Student: How does a nanobody grip a site where a small hydrophobic patch lies among charged side chains of both signs? The target is a PD-(D/E)XK endonuclease-like domain-containing protein from a Thermoprotei archaeon.

Target sequence: MSVTHIASRALGLVVECLEALRRVISWFEEARRSPRSVTVTEVARRIASPRSHGGSAEAGRRAHNVWGDPFDACSRAEHWTPLPLAYRLEGVWIYGVADLVRFVNGVPLEVVELKYYENPDRYSIAQVRIYAWLTARCFACRPRAYLVLGWDGRRYGHRLEVEYTPEEVEGEVKSVLRRLEGLNKA

Starting nanobody: QVQLQESGGGLVQAGGSLRLSCAASGTLYNVQISGWYRQAPGKERELVAGIDGGGTTFYADSVKGRFTISRDNAKNTVYLQMNSLKPEDTAVYYCAVEADDPDDPREVVEYWGQGTQVTVSS

The predicted pose of the binder on its target:
């Protein structure tokens, strides 16, 4: 493979990444204003209610004090960033900001949900599965999903890979949306 | 009065396999997460693998691809299939289950087993 072919492929990946990123940011802004929208948090709560884990609002705020610029993601060899995501399914926007997404050469490879508490729960598992699904749909990829526990803003206790397929998660999201529609009709 | 009982531990050569089982001796109400932890001498206990009430599985990086967690809901039993075992997997393995409190379903109860020794020899 020549240097010219490598450079051309790398430029193609950057262009595809930038196009997807601009589109998803536009979708996120549209979703936030739409009367037909739900957040990732809201969908996850319908799958499993959050449980008390102790700690303070300050501990939770420290765990989510994560910074990155999504626009740096497409041109760097490796970049970690929070990522706004949105996708429309059956006429309803699903949207939220993933805690961290790892981009490698413009491709999202990992989606991470950060929690200050030490134990996994169904709510956080649902959150990361939904963010991984959104990333897969928005960027035409299949990132791995990780739950990072005991996160204090700098260090963590555990890192767990959560198994999923985009098809399974999409089916679960559709089920939630249909239940929400059914409640509105009743 | 629910008690968890692990079985299936023992001594195995590197590269071998073991299957751990965890059975409850009573009724668990609305199981949220079932999991396996391990603790080697001088180390902190670590979560190895788990499965939630909806069937979603998760694994520590150190065992992903080698260990498989599964659940038999009819028998209220959780399994950990451990393949390609390494000496580093030597530890006491504990079963843990988080389930709703039968007296207050808004609360959860953690149940723990006594542990089973897994020793992987070179």
């Amino acid at each position: 493979m020549s240097v010219t072919h490598i450079a051309s492929r790398a430029l193609g990946l950057v262009v595809e990444c930038l196009e997807a990123l601009r589109r998803v940011i536009s979708w996120f802004e549209e979703a936030r204003r739409s009367p037909r929208s739900v957040t990732v948090t809201e969908v996850a709560r319908r799958i499993a209610s959050p449980r008390s884990h102790g700690g303070s609002a300050e501990a939770g705020r420290r765990a989510h004090n994560v910074w990155g610029d999504p626009f740096d993601a497409c041109s760097r060899a490796e970049h970690w960033t929070p990522l706004p995501l949105a996708y429309r399914l059956e006429g309803v926007w699903i949207y939220g900001v993933a805690d961290l997404v790892r981009f490698v050469n413009g491709v999202p490879l990992e989606v991470v949900e950060l929690k200050y508490y030490e134990n996994p729960d169904r709510y956080s598992i649902a959150q990361v599965r939904i963010y991984a699904w959104l990333t897969a749909r928005c960027f035409a990829c299949r990132p791995r999903a990780y739950l990072v526990l005991g996160w204090d803003g700098r260090r963590y206790g555990h890192r767990l890979e959560v198994e999923y397929t985009p098809e399974e998660v999409e089916g679960e999201v559709k089920s939630v949306l249909r239940r929400l529609e059914g409640l509105n009709k009743a | 009065q629910v008690q968890l009982q692990e079985s299936g531990g023992g001594l195995v050569q590197a590269g071998g396999s073991l299957r751990l089982s965890c059975a409850a001796s009573g009724t668990l109400y609305n199981v949220q997460i079932s999991g396996w932890y391990r603790q080697a001498p001088g180390k902190e206990r670590e979560l190895v693998a788990g499965i939630d009430g909806g069937g979603t599985t998760f694994y520590a990086d150190s065992v992903k691809g080698r260990f498989t967690i599964s659940r038999d809901n009819a028998k209220n039993t959780v399994y950990l299939q451990m393949n390609s075992l390494k000496p580093e997997d030597t530890a006491v393995y504990y079963c843990a289950v988080e389930a709703d409190d039968p007296d207050d379903p808004r609360e959860v109860v953690e149940y723990w087993g006594q542990g089973t020794q897994v020793t992987v020899s070179s």

Tutor: It has to cover the nonpolar surface while leaving nearby charges paired or in water. The structures and outcomes here are all computed, with no affinity measured. Numbering runs sequentially along each chain, without an antibody scheme.

Student: Binder Gly54, in CDR2, only grazes target Arg122. What does Gly54Tyr do?

Tutor: It is predicted to diminish binding greatly, and no reliable complex emerges. The loop may need glycine's flexibility or lack room for a ring.

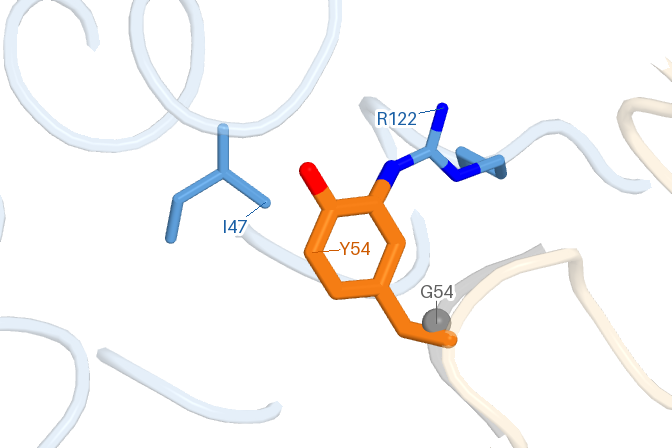
Gly54Tyr near target Ile47 and Arg122, with the old side chain gray, the new one orange and target residues blue. Only one of the repeated predictions is pictured each time, with dashes for its possible hydrogen bonds; the text counts only contacts that most of the models share.

Student: Binder Ile33, in CDR1, rests on target Pro120 and Asp121, while binder Phe58 covers target Pro120, Ile125, Leu160 and Val162. What about Ile33Leu + Phe58Leu?

Tutor: This variant is expected to be a much weaker binder, with no dependable placement. Both positions stay hydrophobic, so altered shape is the likely problem.

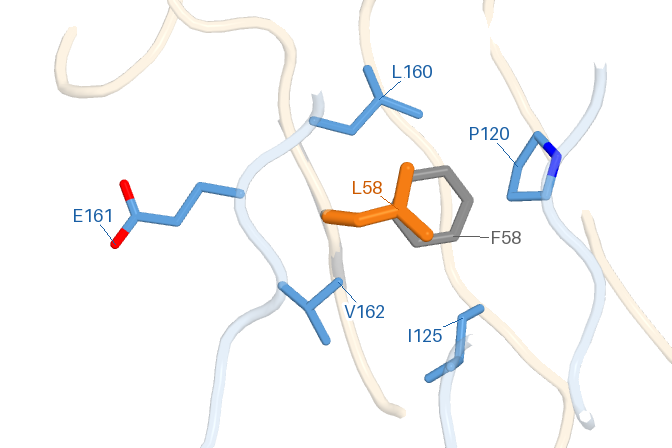
Phe58Leu among target Pro120, Ile125, Leu160 and Val162.

Student: Binder Asp52 lies against target Ile125 and Arg122, forming a salt bridge with the latter. How does Asp52Asn fare?

Tutor: The mutation is predicted to diminish binding sharply, leaving the docking uncertain. Asparagine is similar in size but neutral, which suggests that the charge pairing matters.

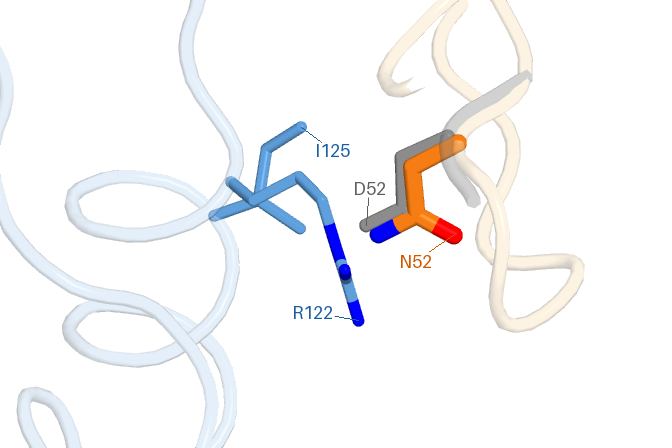
Asp52Asn laid onto the earlier pose, beside target Arg122 and Ile125.

Student: Binder Thr56 contacts target Ile125 and Arg129, and binder Glu110 hydrogen-bonds to target Asn119. And Thr56His + Glu110Leu?

Tutor: A far weaker binder is expected, without a trustworthy structure. Histidine may crowd the target helix, and leucine's side chain cannot hydrogen-bond; either could be responsible.

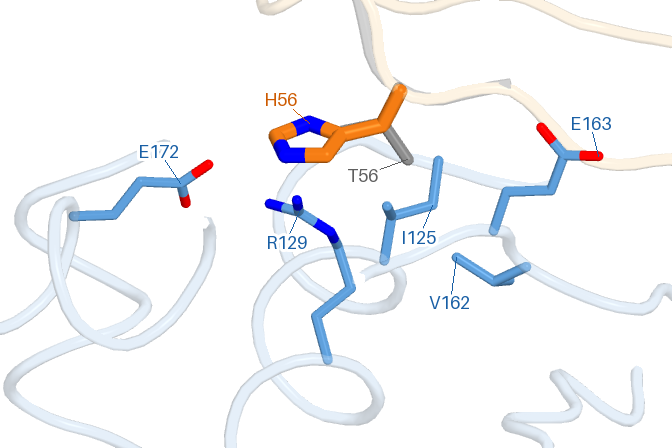
Thr56His laid onto the earlier pose, near target Ile125 and Arg129.

Student: In the binder's CDR3, Asp100 forms a salt bridge with target Arg51, and Val108 leans on that arginine. What follows from Asp100Tyr + Val108Glu?

Tutor: Together they are predicted to diminish binding severely, and the complex is unresolved. The new glutamate apparently cannot replace the original charge pair and nonpolar contact.

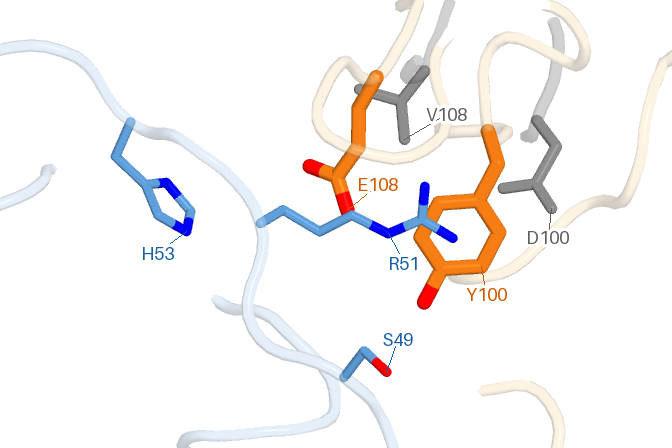
Asp100Tyr + Val108Glu laid onto the earlier pose, near target Ser49, Arg51 and His53.

Student: What if Asp100Thr changes only the salt-bridge partner of target Arg51?

Tutor: That is also expected to be a much weaker binder, with no settled orientation. Threonine is small and polar, so lost charge is a likelier cause than bulk.

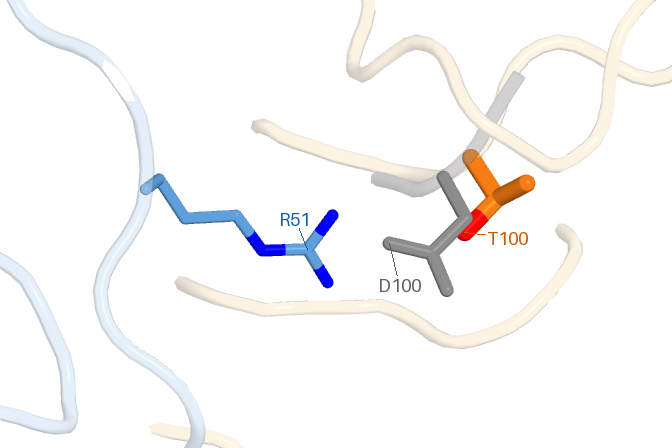
Asp100Thr laid onto the earlier pose, beside target Arg51.

Student: Binder Arg106, also in CDR3, just brushes target Arg51. What does Arg106Gly do?

Tutor: It is predicted to boost binding, and this variant becomes the working design. Glycine still hardly meets Arg51, and binder Ile33 loses contact with target Pro120, so the contacts don't explain the gain. Removing a positive charge near Arg51 may ease repulsion.

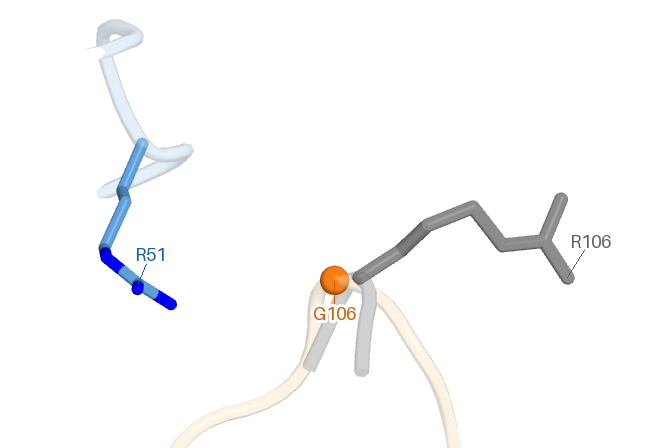
Arg106Gly beside target Arg51.

Student: On that background, how does Gly54Trp fare at the glycine skimming target Arg122?

Tutor: It is expected to be a far weaker binder and cannot be placed reliably. As with tyrosine, crowding or backbone strain is plausible.

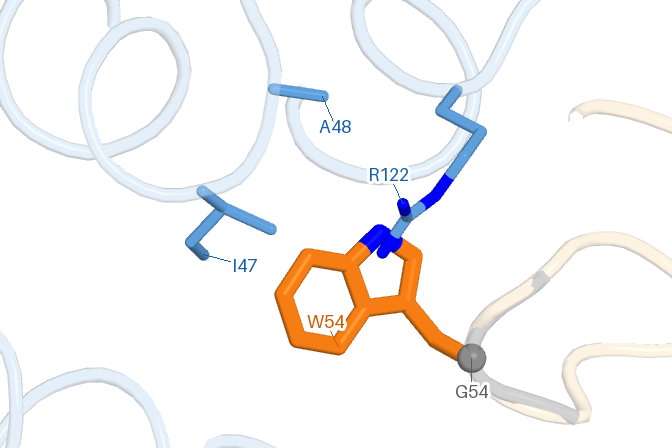
Gly54Trp laid onto the earlier pose, near target Ile47, Ala48 and Arg122.

Student: And Phe58Leu alone, replacing the ring over target Pro120, Ile125, Leu160 and Val162?

Tutor: Here it is predicted to diminish binding greatly. Leucine reaches the same four residues. Binder Ile33 regains target Pro120 and binder Tyr37 hydrogen-bonds to target Asn119, while binder Lys64 stops packing against target Glu163. Those shifts don't readily explain the drop; leucine may fill the patch less well in this background.

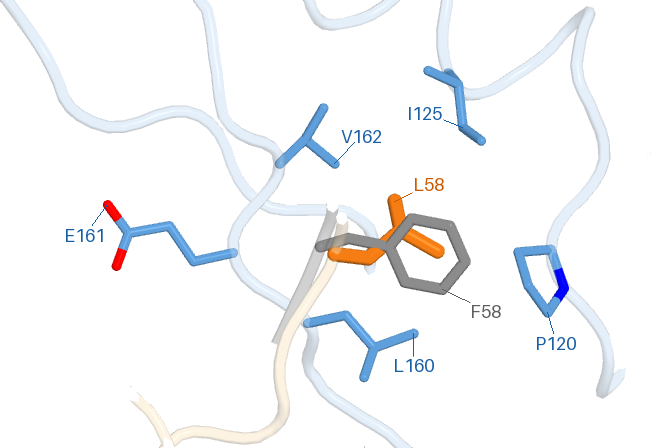
Phe58Leu against target Pro120, Ile125, Leu160 and Val162.

Student: Binder Tyr59 shares a backbone hydrogen bond with target Glu161 and rests against target Glu163. What about Thr56Gly + Tyr59Gly, which also changes the threonine on target Ile125 and Arg129?

Tutor: The pair is expected to give a much weaker binder, with no credible docking. Two glycines remove side-chain packing and may loosen the segment that pairs with the target strand.

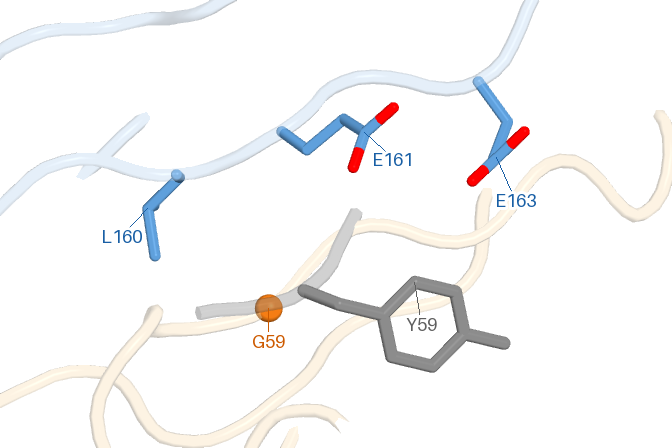
Tyr59Gly beside target Leu160, Glu161 and Glu163.

Student: Binder Glu98 scarcely reaches target Pro120, while binder Asp100 pairs with target Arg51. What comes of Glu98His + Asp100Tyr?

Tutor: They are predicted to diminish binding steeply, leaving the interface undefined. Histidine's role is not isolated, but every variant lacking Asp100 fits a need for that salt bridge.

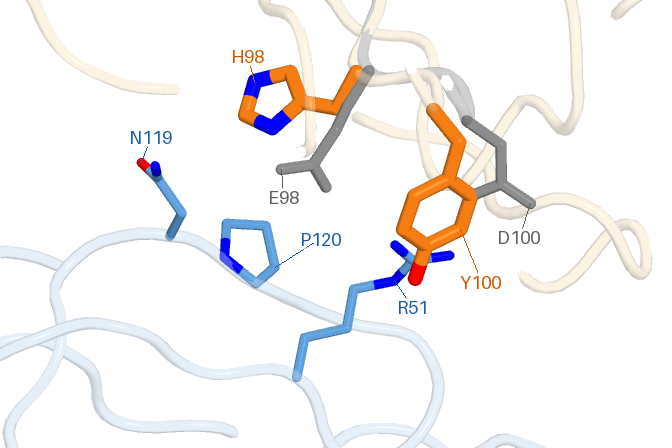
Glu98His + Asp100Tyr laid onto the earlier pose, near target Arg51, Asn119 and Pro120.

Student: What does Thr56Val do where threonine meets target Ile125 and Arg129?

Tutor: A stronger binder is expected, and the mutation joins Arg106Gly in the working design. Valine keeps both contacts, and binder framework residue Leu47 gains one with target His158. Swapping a hydroxyl for a methyl preserves the branched shape and probably better suits isoleucine and arginine's hydrocarbon stem.

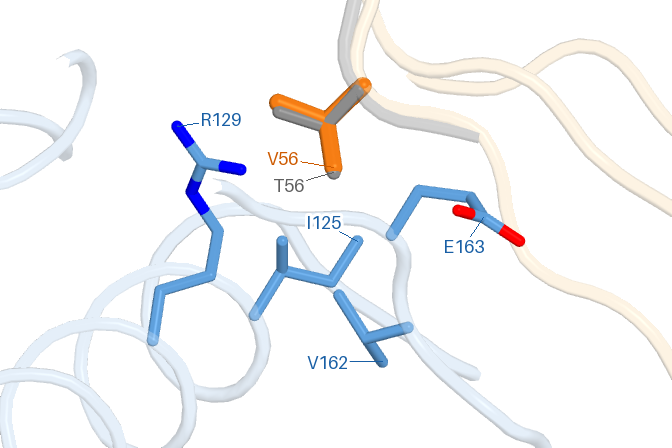
Thr56Val near target Ile125, Arg129 and Val162.

Student: Binder Thr57 pairs backbone to backbone with target Glu163, next to binder Phe58 on the hydrophobic patch. How about Thr57Arg + Phe58Leu?

Tutor: This combination is predicted to boost binding, so both enter the working design. Arg57 keeps the backbone bond and adds packing and a salt bridge with Glu163. Leu58 holds target Ile125, Leu160 and Val162 but not Pro120, and binder Leu47 leaves target His158. The salt bridge may offset the smaller side chain, given how Phe58Leu fares alone. However, Val56 is now present too, and no variant isolates Thr57Arg.

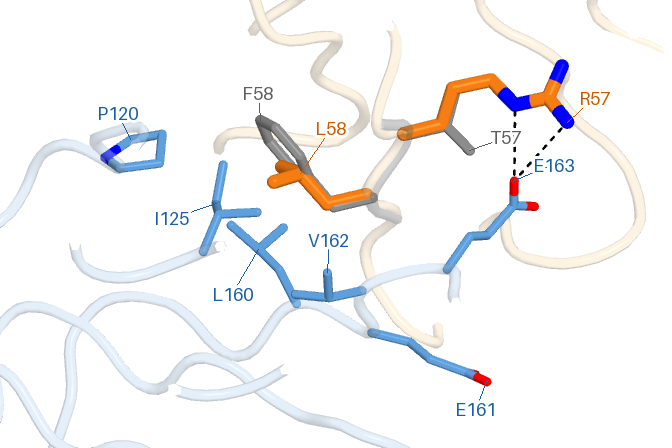
Thr57Arg + Phe58Leu with target Ile125, Leu160, Val162 and Glu163.

Student: Binder Gly53 lies at the fringe of target Arg122, and binder Leu58 covers those three hydrophobic residues. What about Gly53Arg + Leu58Val?

Tutor: That variant is expected to be a weaker binder. Valine keeps all three contacts, and Arg53 presses against Arg122. Binder Gln32 also gains packing and a hydrogen bond there, and binder Tyr37 bonds to target Asn119. Repulsion between the arginines, or valine's shorter reach, may outweigh these additions.

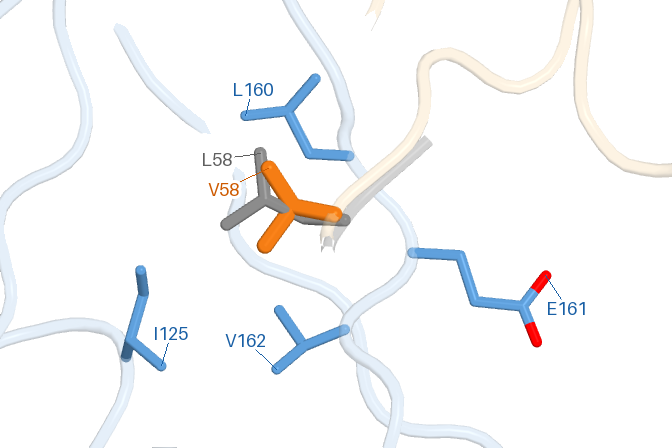
Leu58Val against target Ile125, Leu160 and Val162.

Student: And Gly53Leu, at the same glycine bordering target Arg122?

Tutor: Predicted binding is essentially unchanged, so the working design keeps glycine. Binder Leu53 and Gln32 both settle against Arg122, and binder Leu47 reaches target His158. There seems to be room, but filling it earns little.

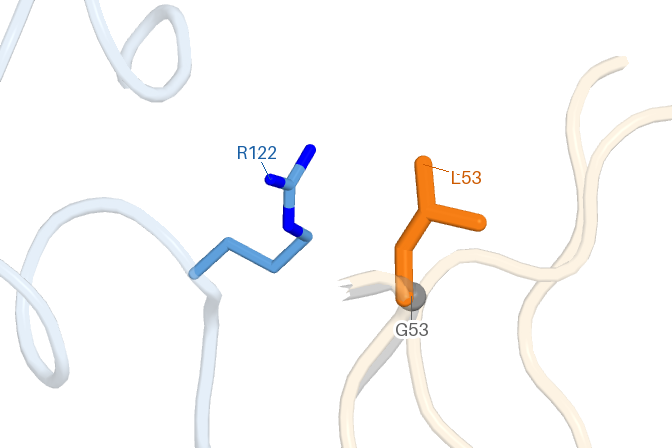
Gly53Leu beside target Arg122.

Student: Binder Glu110 hydrogen-bonds to target Asn119. What does Glu110Lys do?

Tutor: Binding is expected to stay about the same, and the mutation is not kept. Lysine also bonds to Asn119, whose neutral amide can both donate and accept hydrogen bonds, probably explaining why either charge serves.

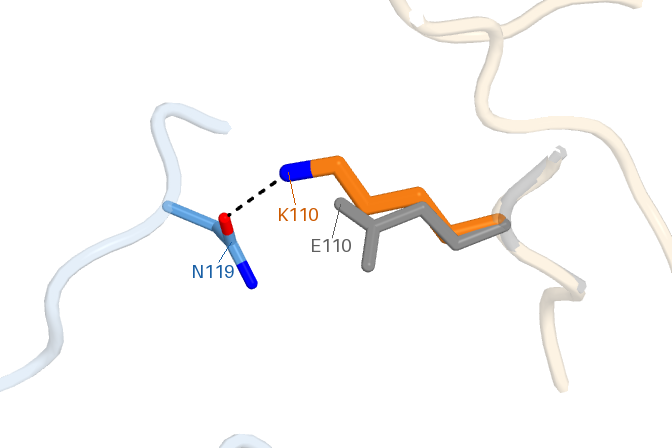
Glu110Lys beside target Asn119.

Student: Binder Ile33 sits on target Pro120 and Asp121, with binder Gly53 just grazing target Arg122. How does Ile33Lys + Gly53Arg fare?

Tutor: It is predicted to diminish binding drastically, and no convincing complex appears. Lysine may lose isoleucine's compact fit, and both mutations add positive charge around Arg122, but their effects cannot be separated.

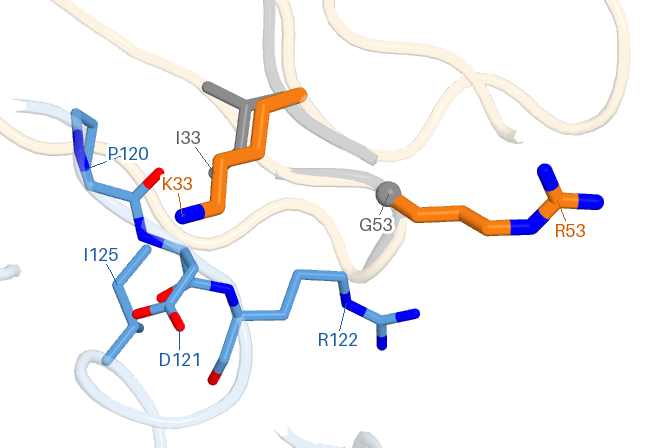
Ile33Lys + Gly53Arg laid onto the earlier pose, near target Pro120, Asp121 and Arg122.

Student: What about Tyr59Phe, where tyrosine bonds to the backbone of target Glu161 and lies against target Glu163?

Tutor: A comparable binder is expected, and tyrosine stays. Phenylalanine preserves both interactions, suggesting that the hydroxyl contributes little.

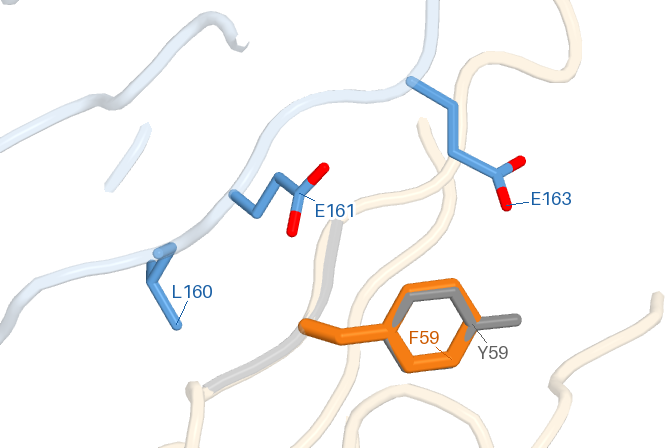
Tyr59Phe beside target Leu160, Glu161 and Glu163.

Student: Which design comes out best overall?

Tutor: The one carrying Thr56Val + Thr57Arg + Phe58Leu + Arg106Gly. It is expected to be a much stronger binder than the starting nanobody, and its interface is modelled with confidence.

Final sequence: QVQLQESGGGLVQAGGSLRLSCAASGTLYNVQISGWYRQAPGKERELVAGIDGGGVRLYADSVKGRFTISRDNAKNTVYLQMNSLKPEDTAVYYCAVEADDPDDPGEVVEYWGQGTQVTVSS

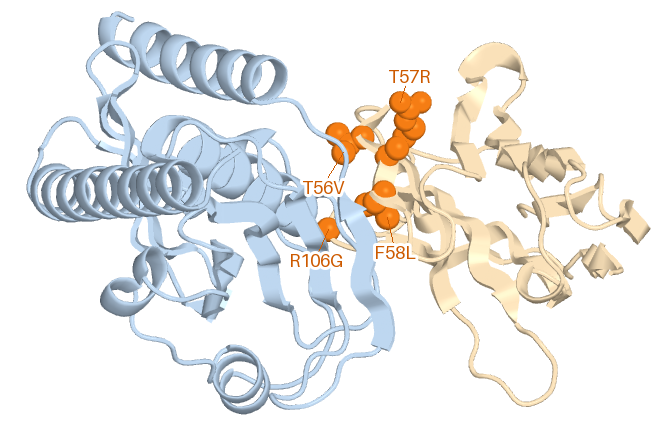
The whole final complex, with the target pale blue, the binder pale orange and side chains that differ from the start as orange spheres.

Student: So what does this target want from a binder?

Tutor: The predictions favor a CDR2 that pairs its backbone with the target strand at Glu161 and Glu163 and covers the neighboring hydrophobic patch. On the binder, that means a compact nonpolar Val56, an aromatic ring at 59 and a sizeable hydrophobe at 58, where leucine is favored only alongside Val56 and Arg57. Binder Ile33 and Leu47 extend the packing around target Pro120.

Around that patch, they favor complementary charges: binder Asp52 with target Arg122, binder Asp100 with target Arg51, and binder Arg57 with target Glu163. Binder Asp61 and Lys64 also form salt bridges, with target Arg159 and Glu163 respectively, though no variant probes them. In the binder's CDR3, glycine is preferred to arginine at 106, while 110 accepts either glutamate or lysine.

They argue against neutralizing binder Asp52 or Asp100 and against placing a large ring at 54. Less certainly, they disfavor stripping the side chains from binder positions 56 and 59, or putting positive charge near the target's arginines.